The surface of the target covered by the nanobody is mostly helical. Small and aliphatic side chains, mainly alanine, isoleucine and leucine, lie among glutamates and an arginine, and a short strand with its adjoining loop borders them. Such a surface offers a binder both greasy patches and charges of either sign. The target is a protein from candidate-phyla bacteria, annotated as the cytotoxic translational repressor of a toxin-antitoxin stability system. Structures and outcomes alike were computed, and no binding was measured.

Target sequence: MDKIEKFLAKLTAKERELVATLIRRAICGDLNGLDVKKLKGFGGLYRIRDGKIRVVFEKVDPVNKIVNVDFRDRVYKNL

Starting nanobody: QVQLVESGGGLVQTGGSLRLSCAASGRLYYLEDMGWFRQAPGKEREFVSSIDWFGGSTFYANSVKGRFTISRDNAKNTVYLQMNSLKAEDTAVYYCAAREFGRGDPYNPANYNYWGQGTQVTVSS

This is the structural model for those sequences.
Amino acid sequence: MDKIEKFLAKLTAKERELVATLIRRAICGDLNGLDVKKLKGFGGLYRIRDGKIRVVFEKVDPVNKIVNVDFRDRVYKNL
Amino acid sequence: QVQLVESGGGLVQTGGSLRLSCAASGRLYYLEDMGWFRQAPGKEREFVSSIDWFGGSTFYANSVKGRFTISRDNAKNTVYLQMNSLKAEDTAVYYCAAREFGRGDPYNPANYNYWGQGTQVTVSS
């Protein structure tokens, strides 16, 4: 099972809805109002932060690529 | 990346009911929606119903509105099609399908990335 799917499987229903919204917004590039930061040293990676949740994505065409989703610093492991 | 497994097809009399199930597994976080298409002998595959993966909004072909209900069990990653008041014209192979985000409108089967094997529904008099 994909590591992102394993993470999503551990969440409550409410947490899964929030994370799914963040993932969809990242894929679409709909970033207004989100806490977004470009990751230094990773060449085109960005992260969304919402509470303890982090979504790392890569800006590419036609839709952005989800790289990892996890809690806080765990999202950066093995990037 | 996504596997779809259908069940629940069969033979039923006019006016009867069936419930189809489609269990999804794999990389589901890129899905925009899941839905059902059907194909009668000698006909093209046609849209029946879909449900948004995230928002739960439901859509139906005019020919099935009021008779069919699509739903989803998020815990099981399973989509259901409840078919009531079945008619002979509903006889077809029913296919579960999943569409990734960015693939176009949900009514065109060419926009769906993943398909089940199909399950036969036969409605007899």

Residues are numbered sequentially along each chain as shown, not by an antibody scheme. On the target, the helices contribute I4, E5, L8, E17, A20, T21, I23, R24, I27 and C28, the strand K65 and I66, and the loops D2, V63 and N64. The starting nanobody could not be placed on this surface with confidence, so its contacts are unknown. It served as the first reference, and each mutant was compared with the best design so far.

The first mutant carried the replacement L28M in CDR1. It was predicted to be tolerated, with affinity about level, and the reference was kept. Neither version gave a reliable pose, so contacts cannot explain the result; leucine and methionine are both uncharged, hydrophobic and similar in size, which may be why little changed.

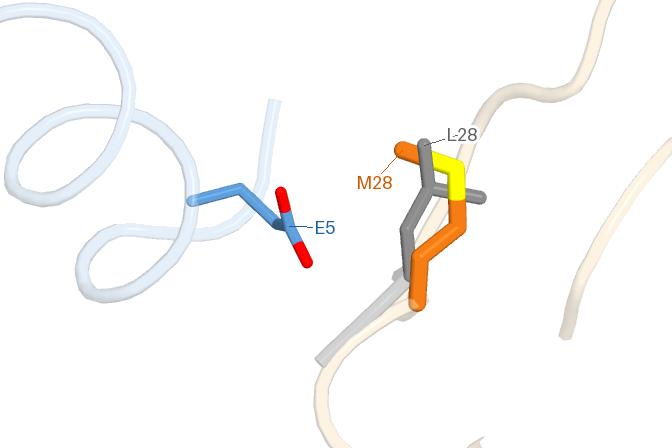
Close-up of the binder replacement L28M, with the old side chain in gray, the new one in orange and target residue E5 in blue. Dashes in these pictures mark polar contacts in a single prediction; the text goes by what most predictions agree on, which may be fewer bonds.

In the next mutant, Y29F removed only the hydroxyl group of a CDR1 tyrosine. Predicted affinity decreased, and Y29 stayed in the reference. The loss suggests that the polar end of the side chain mattered, although the contacts were too uncertain on both sides to show how.

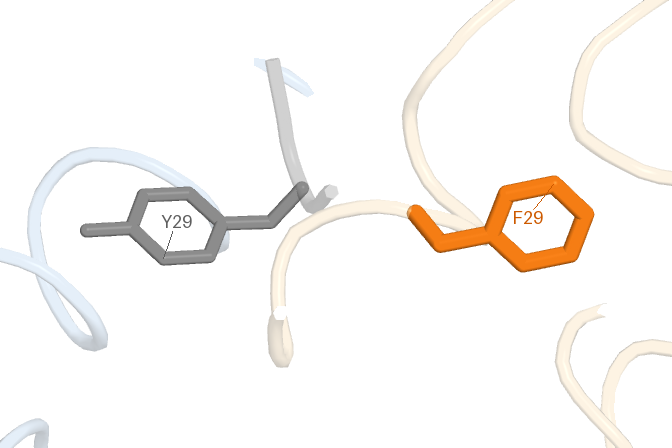
Close-up of the binder replacement Y29F, the old binder laid onto the new pose, with no target residue close enough to be drawn.

Two replacements were then made together, W53T in CDR2 and F101I in CDR3. The modelled interaction got stronger, and the double mutant became the reference. T53 had no lasting contact with the target, whereas I101 rested against target residues R24 and I27. A compact aliphatic side chain plausibly suits I27, but the old contacts were unknown and the two changes were not separated, so neither can be credited alone.

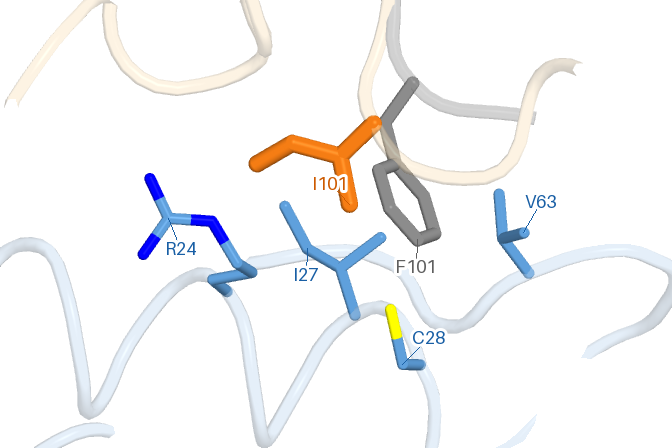
Close-up of the binder replacement F101I, with target residues R24, I27, C28 and V63.

The following mutant combined R27P in CDR1 with F54M in CDR2. Predicted affinity was essentially unchanged, and the reference stood. R27 had formed a salt bridge with target D2, which the uncharged P27 could not replace; it kept only slight contact with D2 and E5. M54, by contrast, touched A20, T21 and R24 where F54 had met A20 alone. Binder Y29 also lost its contact with L8. Gains and losses may have offset each other, but the pair does not show how much each change contributed.

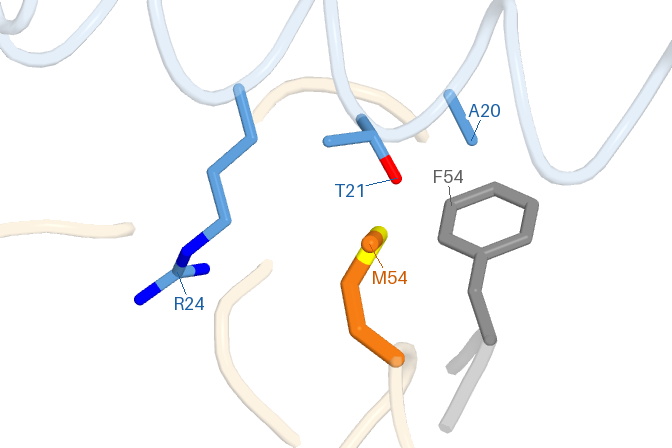
Close-up of the binder replacement F54M, with target residues A20, T21 and R24.

F54L tested leucine at the same CDR2 position by itself. It was predicted to be advantageous, and L54 entered the reference. Where F54 had packed against A20 only, L54 also reached E17, T21 and R24. Nearby, binder D52 gained a salt bridge with R24 and T53 a hydrogen bond to it, while binder E32 gave up its own salt bridge with that arginine. The smaller, flexible aliphatic chain probably fitted this mixed patch better than a flat aromatic ring.

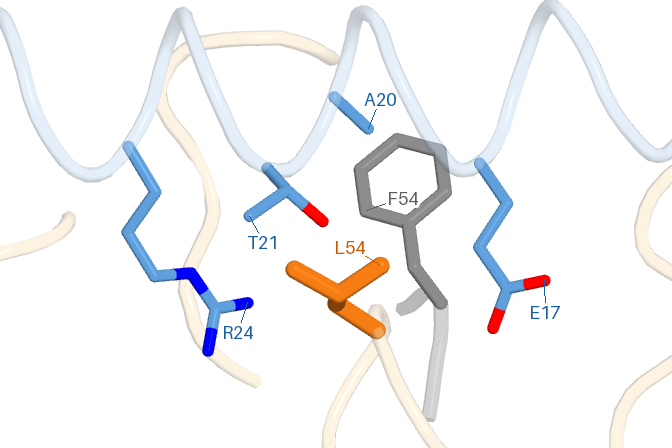
Close-up of the binder replacement F54L, with target residues E17, A20, T21 and R24.

Y30I exchanged a CDR1 tyrosine for an aliphatic residue. The modelled interaction became weaker, so Y30 was retained. The tyrosine had packed against I27 and I66, and its side chain had made a hydrogen bond to the backbone of I66. I30 kept only a marginal contact with I27, and L54 lost its contact with A20. Isoleucine is hydrophobic but cannot form the side-chain hydrogen bond, a likely part of the cost.

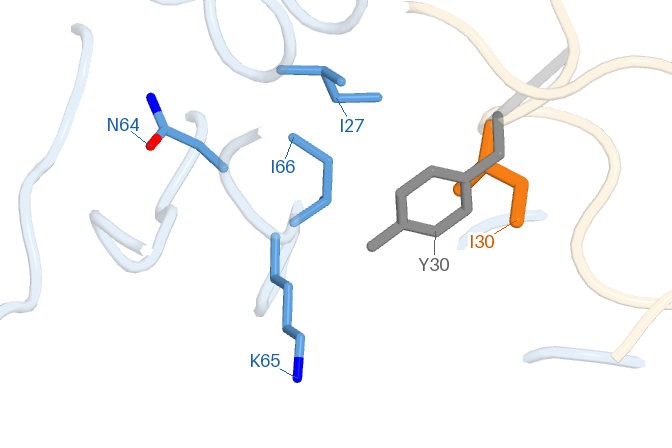
Close-up of the binder replacement Y30I, with target residues I27, N64, K65 and I66.

A double mutant paired L54F in CDR2 with I101P in CDR3. This was predicted to be severely damaging, and the reference did not change. L54 had packed on E17, A20, T21 and R24, and I101 on R24 and I27; with both replaced, no pose could be trusted. The return to phenylalanine at 54 agrees with the preference for leucine seen in the single mutant, but the rigid proline may have contributed as much or more.

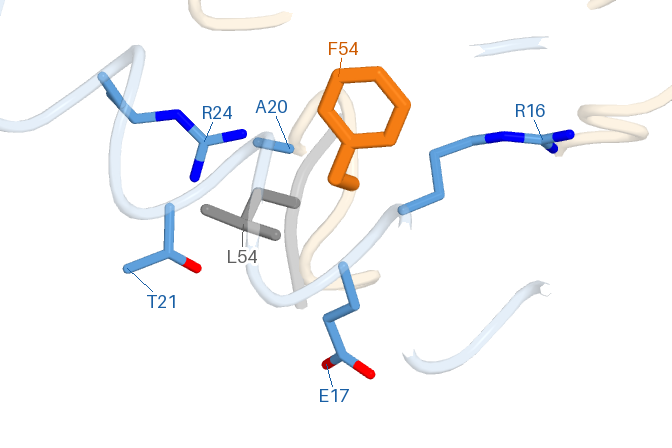
Close-up of the binder replacement L54F, with target residues R16, E17, A20, T21 and R24.

D52R and L54R placed two arginines in CDR2. Predicted affinity fell, and neither was adopted. D52 had formed a salt bridge with target R24, whereas R52 had no stable contact. R54 still packed on A20 and R24, but it brought a positive charge close to the positive R24. E32 regained a salt bridge with R24 and the backbone of G55 made a hydrogen bond to E17, while T53 lost its hydrogen bond. Repulsion between like charges probably outweighed the new contacts, though the two replacements were not tested apart.

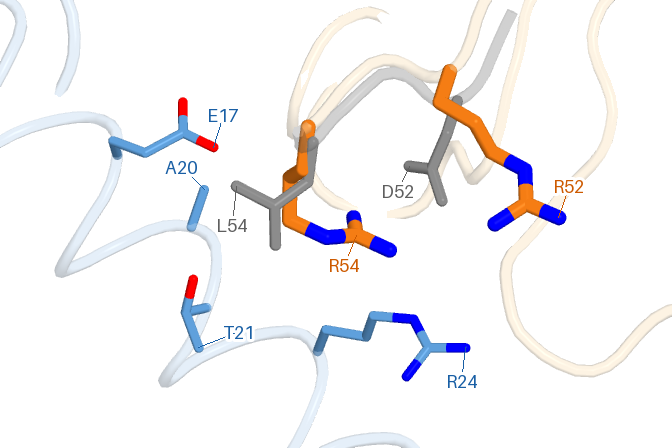
Close-up of the binder replacements D52R and L54R, with target residues E17, A20, T21 and R24.

M34I altered a CDR1 residue with no stable contact with the target. Predicted affinity increased, and I34 was carried forward. Isoleucine did not touch the target either, so the contacts leave the gain unexplained. An indirect effect through the shape of the binder is possible, but the model does not demonstrate it.

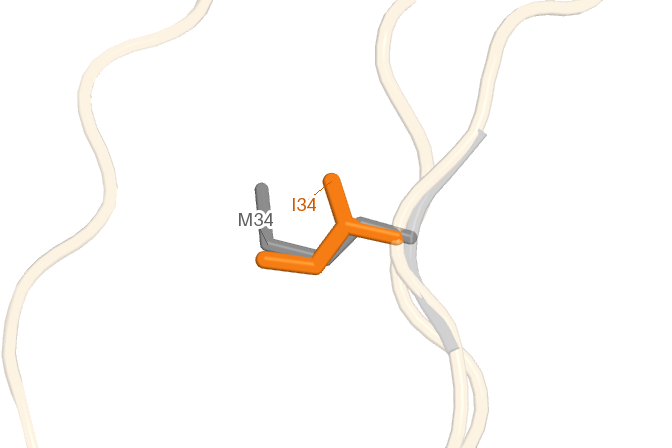
Close-up of the binder replacement M34I, with no target residue close enough to be drawn.

R27K in CDR1 was combined with Y107R in CDR3. The pair was predicted to be advantageous, and both replacements joined the reference. K27 still packed on D2 but no longer formed the salt bridge that R27 had made, while position 107 had no steady contact before or after. Lysine does preserve a positive charge near the negative D2, yet the contacts do not account for the improvement, nor do they show which replacement produced it.

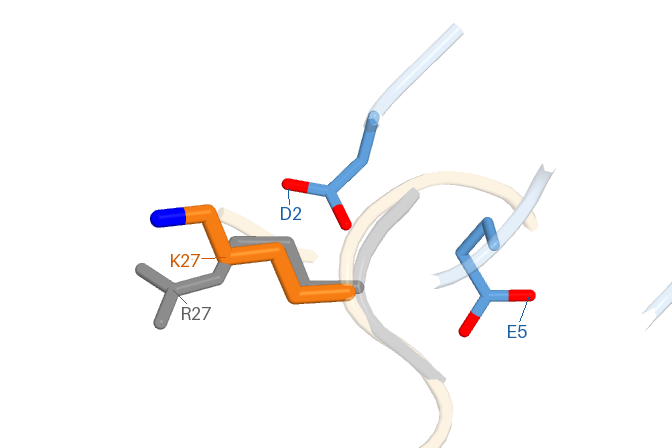
Close-up of the binder replacement R27K, with target residues D2 and E5.

Y30D put a short, negatively charged side chain in place of the CDR1 tyrosine. Predicted affinity dropped sharply, and Y30 remained. The tyrosine's packing on I27 and I66 and its hydrogen bond to the backbone of I66 could no longer be relied on, because the mutant had no confident pose. A small charged group is poorly suited to the hydrophobic side chains of two isoleucines, which probably explains much of the loss.

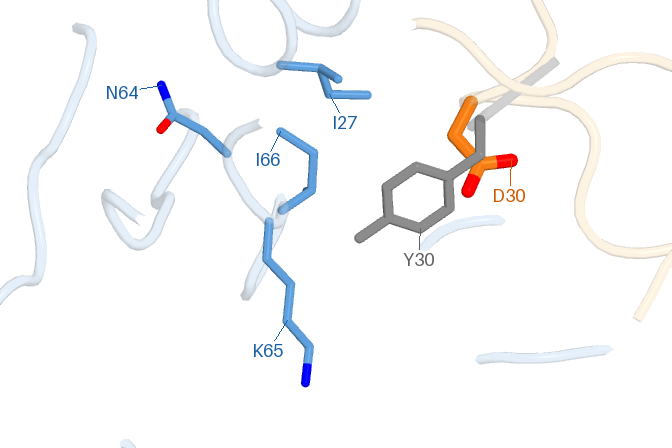
Close-up of the binder replacement Y30D, with target residues I27, N64, K65 and I66.

Next came two CDR3 replacements, R103P and A110E. Together they were predicted to be damaging, and the reference was left as it was. Neither position steadily touched the target in either version, but contacts elsewhere shifted: D52 and T53 lost their bonds to R24, L54 lost its contact with E17, and E32 took up a salt bridge with R24. The harm therefore appears indirect, perhaps through a change in loop shape, since proline is rigid.

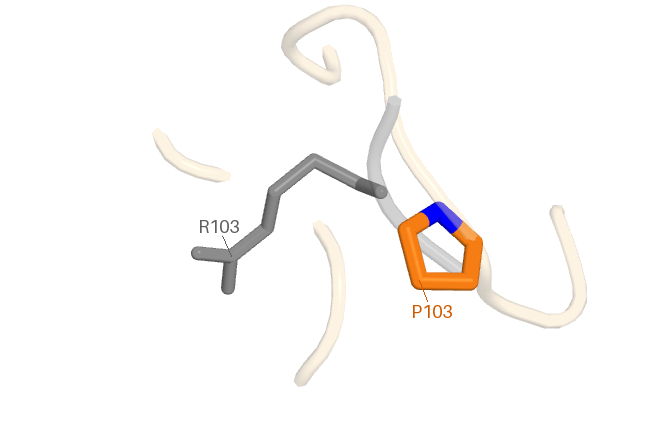
Close-up of the binder replacement R103P, with no target residue close enough to be drawn.

A110E was also tested alone. It was predicted to be tolerated, with affinity about equal to that of the reference, which retained A110. Neither alanine nor glutamate had a stable contact here, in keeping with the small effect. By comparison, the loss in the preceding pair points towards R103P, or towards the two acting together.

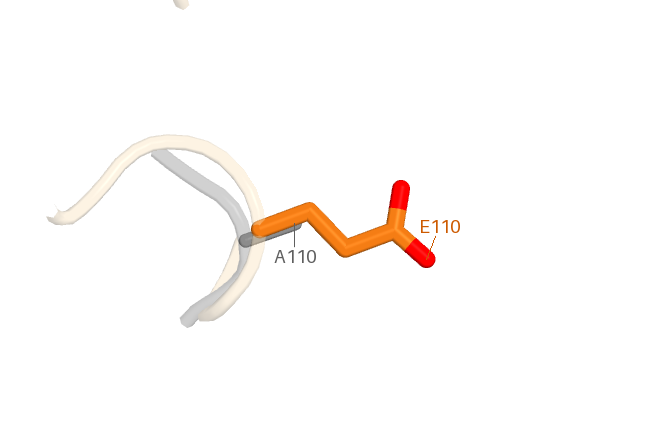
Close-up of the binder replacement A110E, with no target residue close enough to be drawn.

G26Y and L31I changed two positions in CDR1. The modelled interaction became much weaker, and the reference was kept. Y26 packed on E5, which G26 had only grazed, while residue 31 made the same slight contact with R24 in both forms. In exchange, K27 and Y29 lost their packing on D2, and L28 its packing on E5. The bulky tyrosine may have displaced its neighbours, although L31I was not isolated.

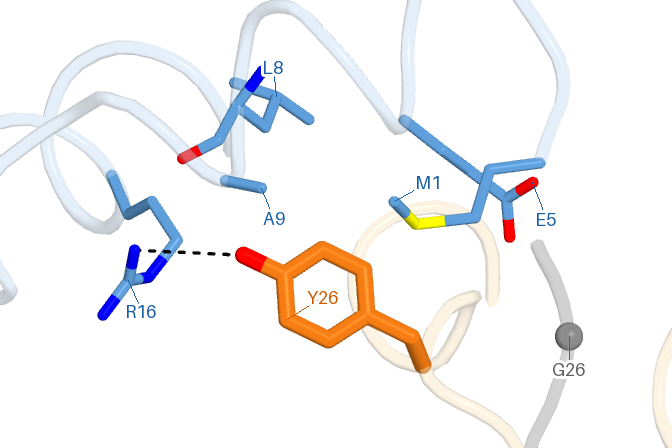
Close-up of the binder replacement G26Y, the old binder laid onto the new pose, with target residues M1, E5, L8, A9 and R16.

Another CDR1 pair joined L28P to Y30M. Predicted affinity collapsed, and the reference stood. L28 had packed on E5 and made a hydrogen bond to it through its backbone, and Y30 had held I27 and I66; the mutant had no dependable pose. Methionine cannot supply tyrosine's side-chain hydrogen bond, and proline restricts the backbone, so either could have contributed.

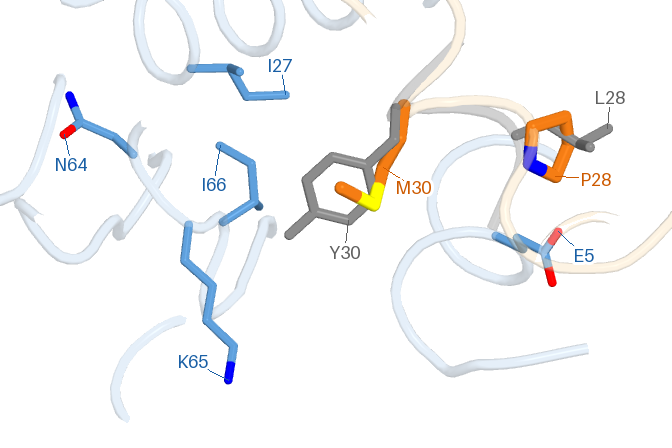
Close-up of the binder replacements Y30M and L28P, with target residues E5, I27, N64, K65 and I66.

L28V was then paired with Y29F. This too was predicted to be highly damaging, and L28 and Y29 were retained. Y29 had packed on D2, I4, E5, L8 and I23, with a side-chain hydrogen bond to D2 and a backbone one to E5. Phenylalanine lacks the hydroxyl needed for the D2 bond, in line with the loss seen when Y29F was made alone. The part played by the shorter valine remains open, as no reliable pose was obtained.

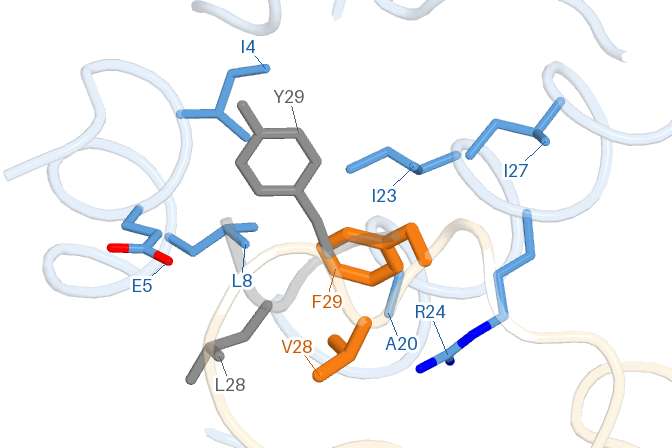
Close-up of the binder replacements Y29F and L28V, with target residues I4, E5, L8, A20, I23, R24 and I27.

Y30L in CDR1 was tested with L54E in CDR2. The modelled interaction was drastically weakened, and both replacements were rejected. Y30 had contacted I27 and I66, and L54 had packed on E17, T21 and R24; neither set of contacts could be placed with confidence in the mutant. Leucine loses the tyrosine's hydrogen bond, while E54 introduces a negative charge near E17, so both changes may have hurt.

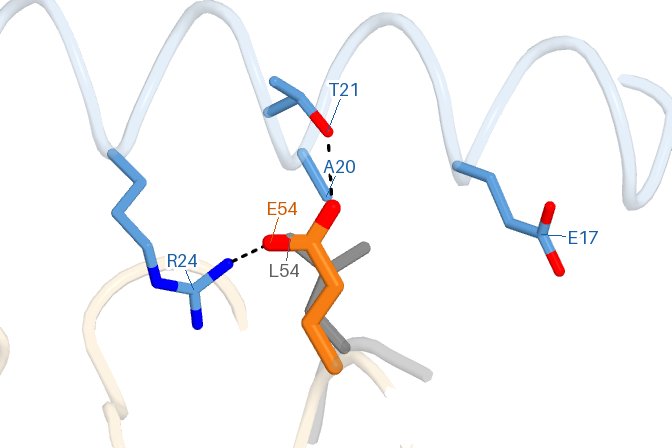
Close-up of the binder replacement L54E, with target residues E17, A20, T21 and R24.

The best design overall was therefore the reference that combined W53T, F101I, F54L, M34I, R27K and Y107R. Its predicted affinity was far higher than that of the starting nanobody, and its modelled interface was confident.

Best nanobody: QVQLVESGGGLVQTGGSLRLSCAASGKLYYLEDIGWFRQAPGKEREFVSSIDTLGGSTFYANSVKGRFTISRDNAKNTVYLQMNSLKAEDTAVYYCAAREIGRGDPRNPANYNYWGQGTQVTVSS

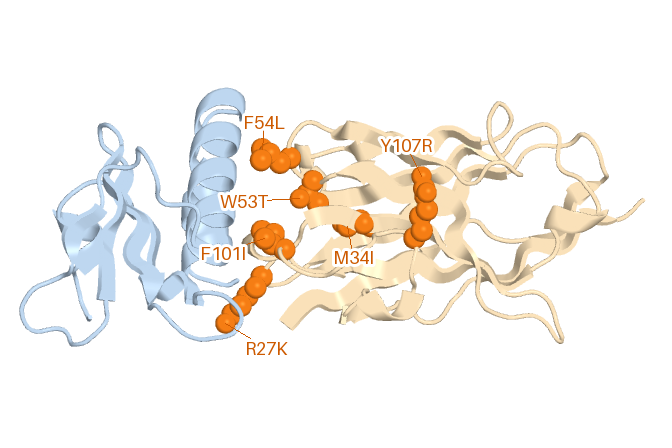
The whole complex, with the target in pale blue, the binder in pale orange and the side chains that differ from the start shown as orange spheres.

The predictions favor a binder that meets this target with an intact CDR1 and a compact, aliphatic contact from CDR2. Y30 is the clearest requirement: isoleucine and aspartate each failed alone, and methionine and leucine failed in pairs, so an aromatic ring that can also hydrogen-bond appears to suit I27 and I66. Y29 likewise seems to need its hydroxyl beside D2. L28 supports the contact with E5; methionine was tolerated there before the pose was clear, while proline and valine were tested only in damaging pairs. At position 27, a positive charge near D2 is reasonable but its salt bridge does not seem essential.

In CDR2, leucine at 54 was favored over phenylalanine, and the charged replacements there coincided with losses. D52 and T53 complement the positive, polar R24, so extra positive charge beside it is best avoided. In CDR3, I101 suits R24 and I27, although its benefit was never separated from that of T53. Proline at 101 or 103 and bulk at 26 are doubtful choices, each judged only in combination. Finally, M34I is a reminder that a residue away from the interface can matter in the predictions without the contacts revealing why.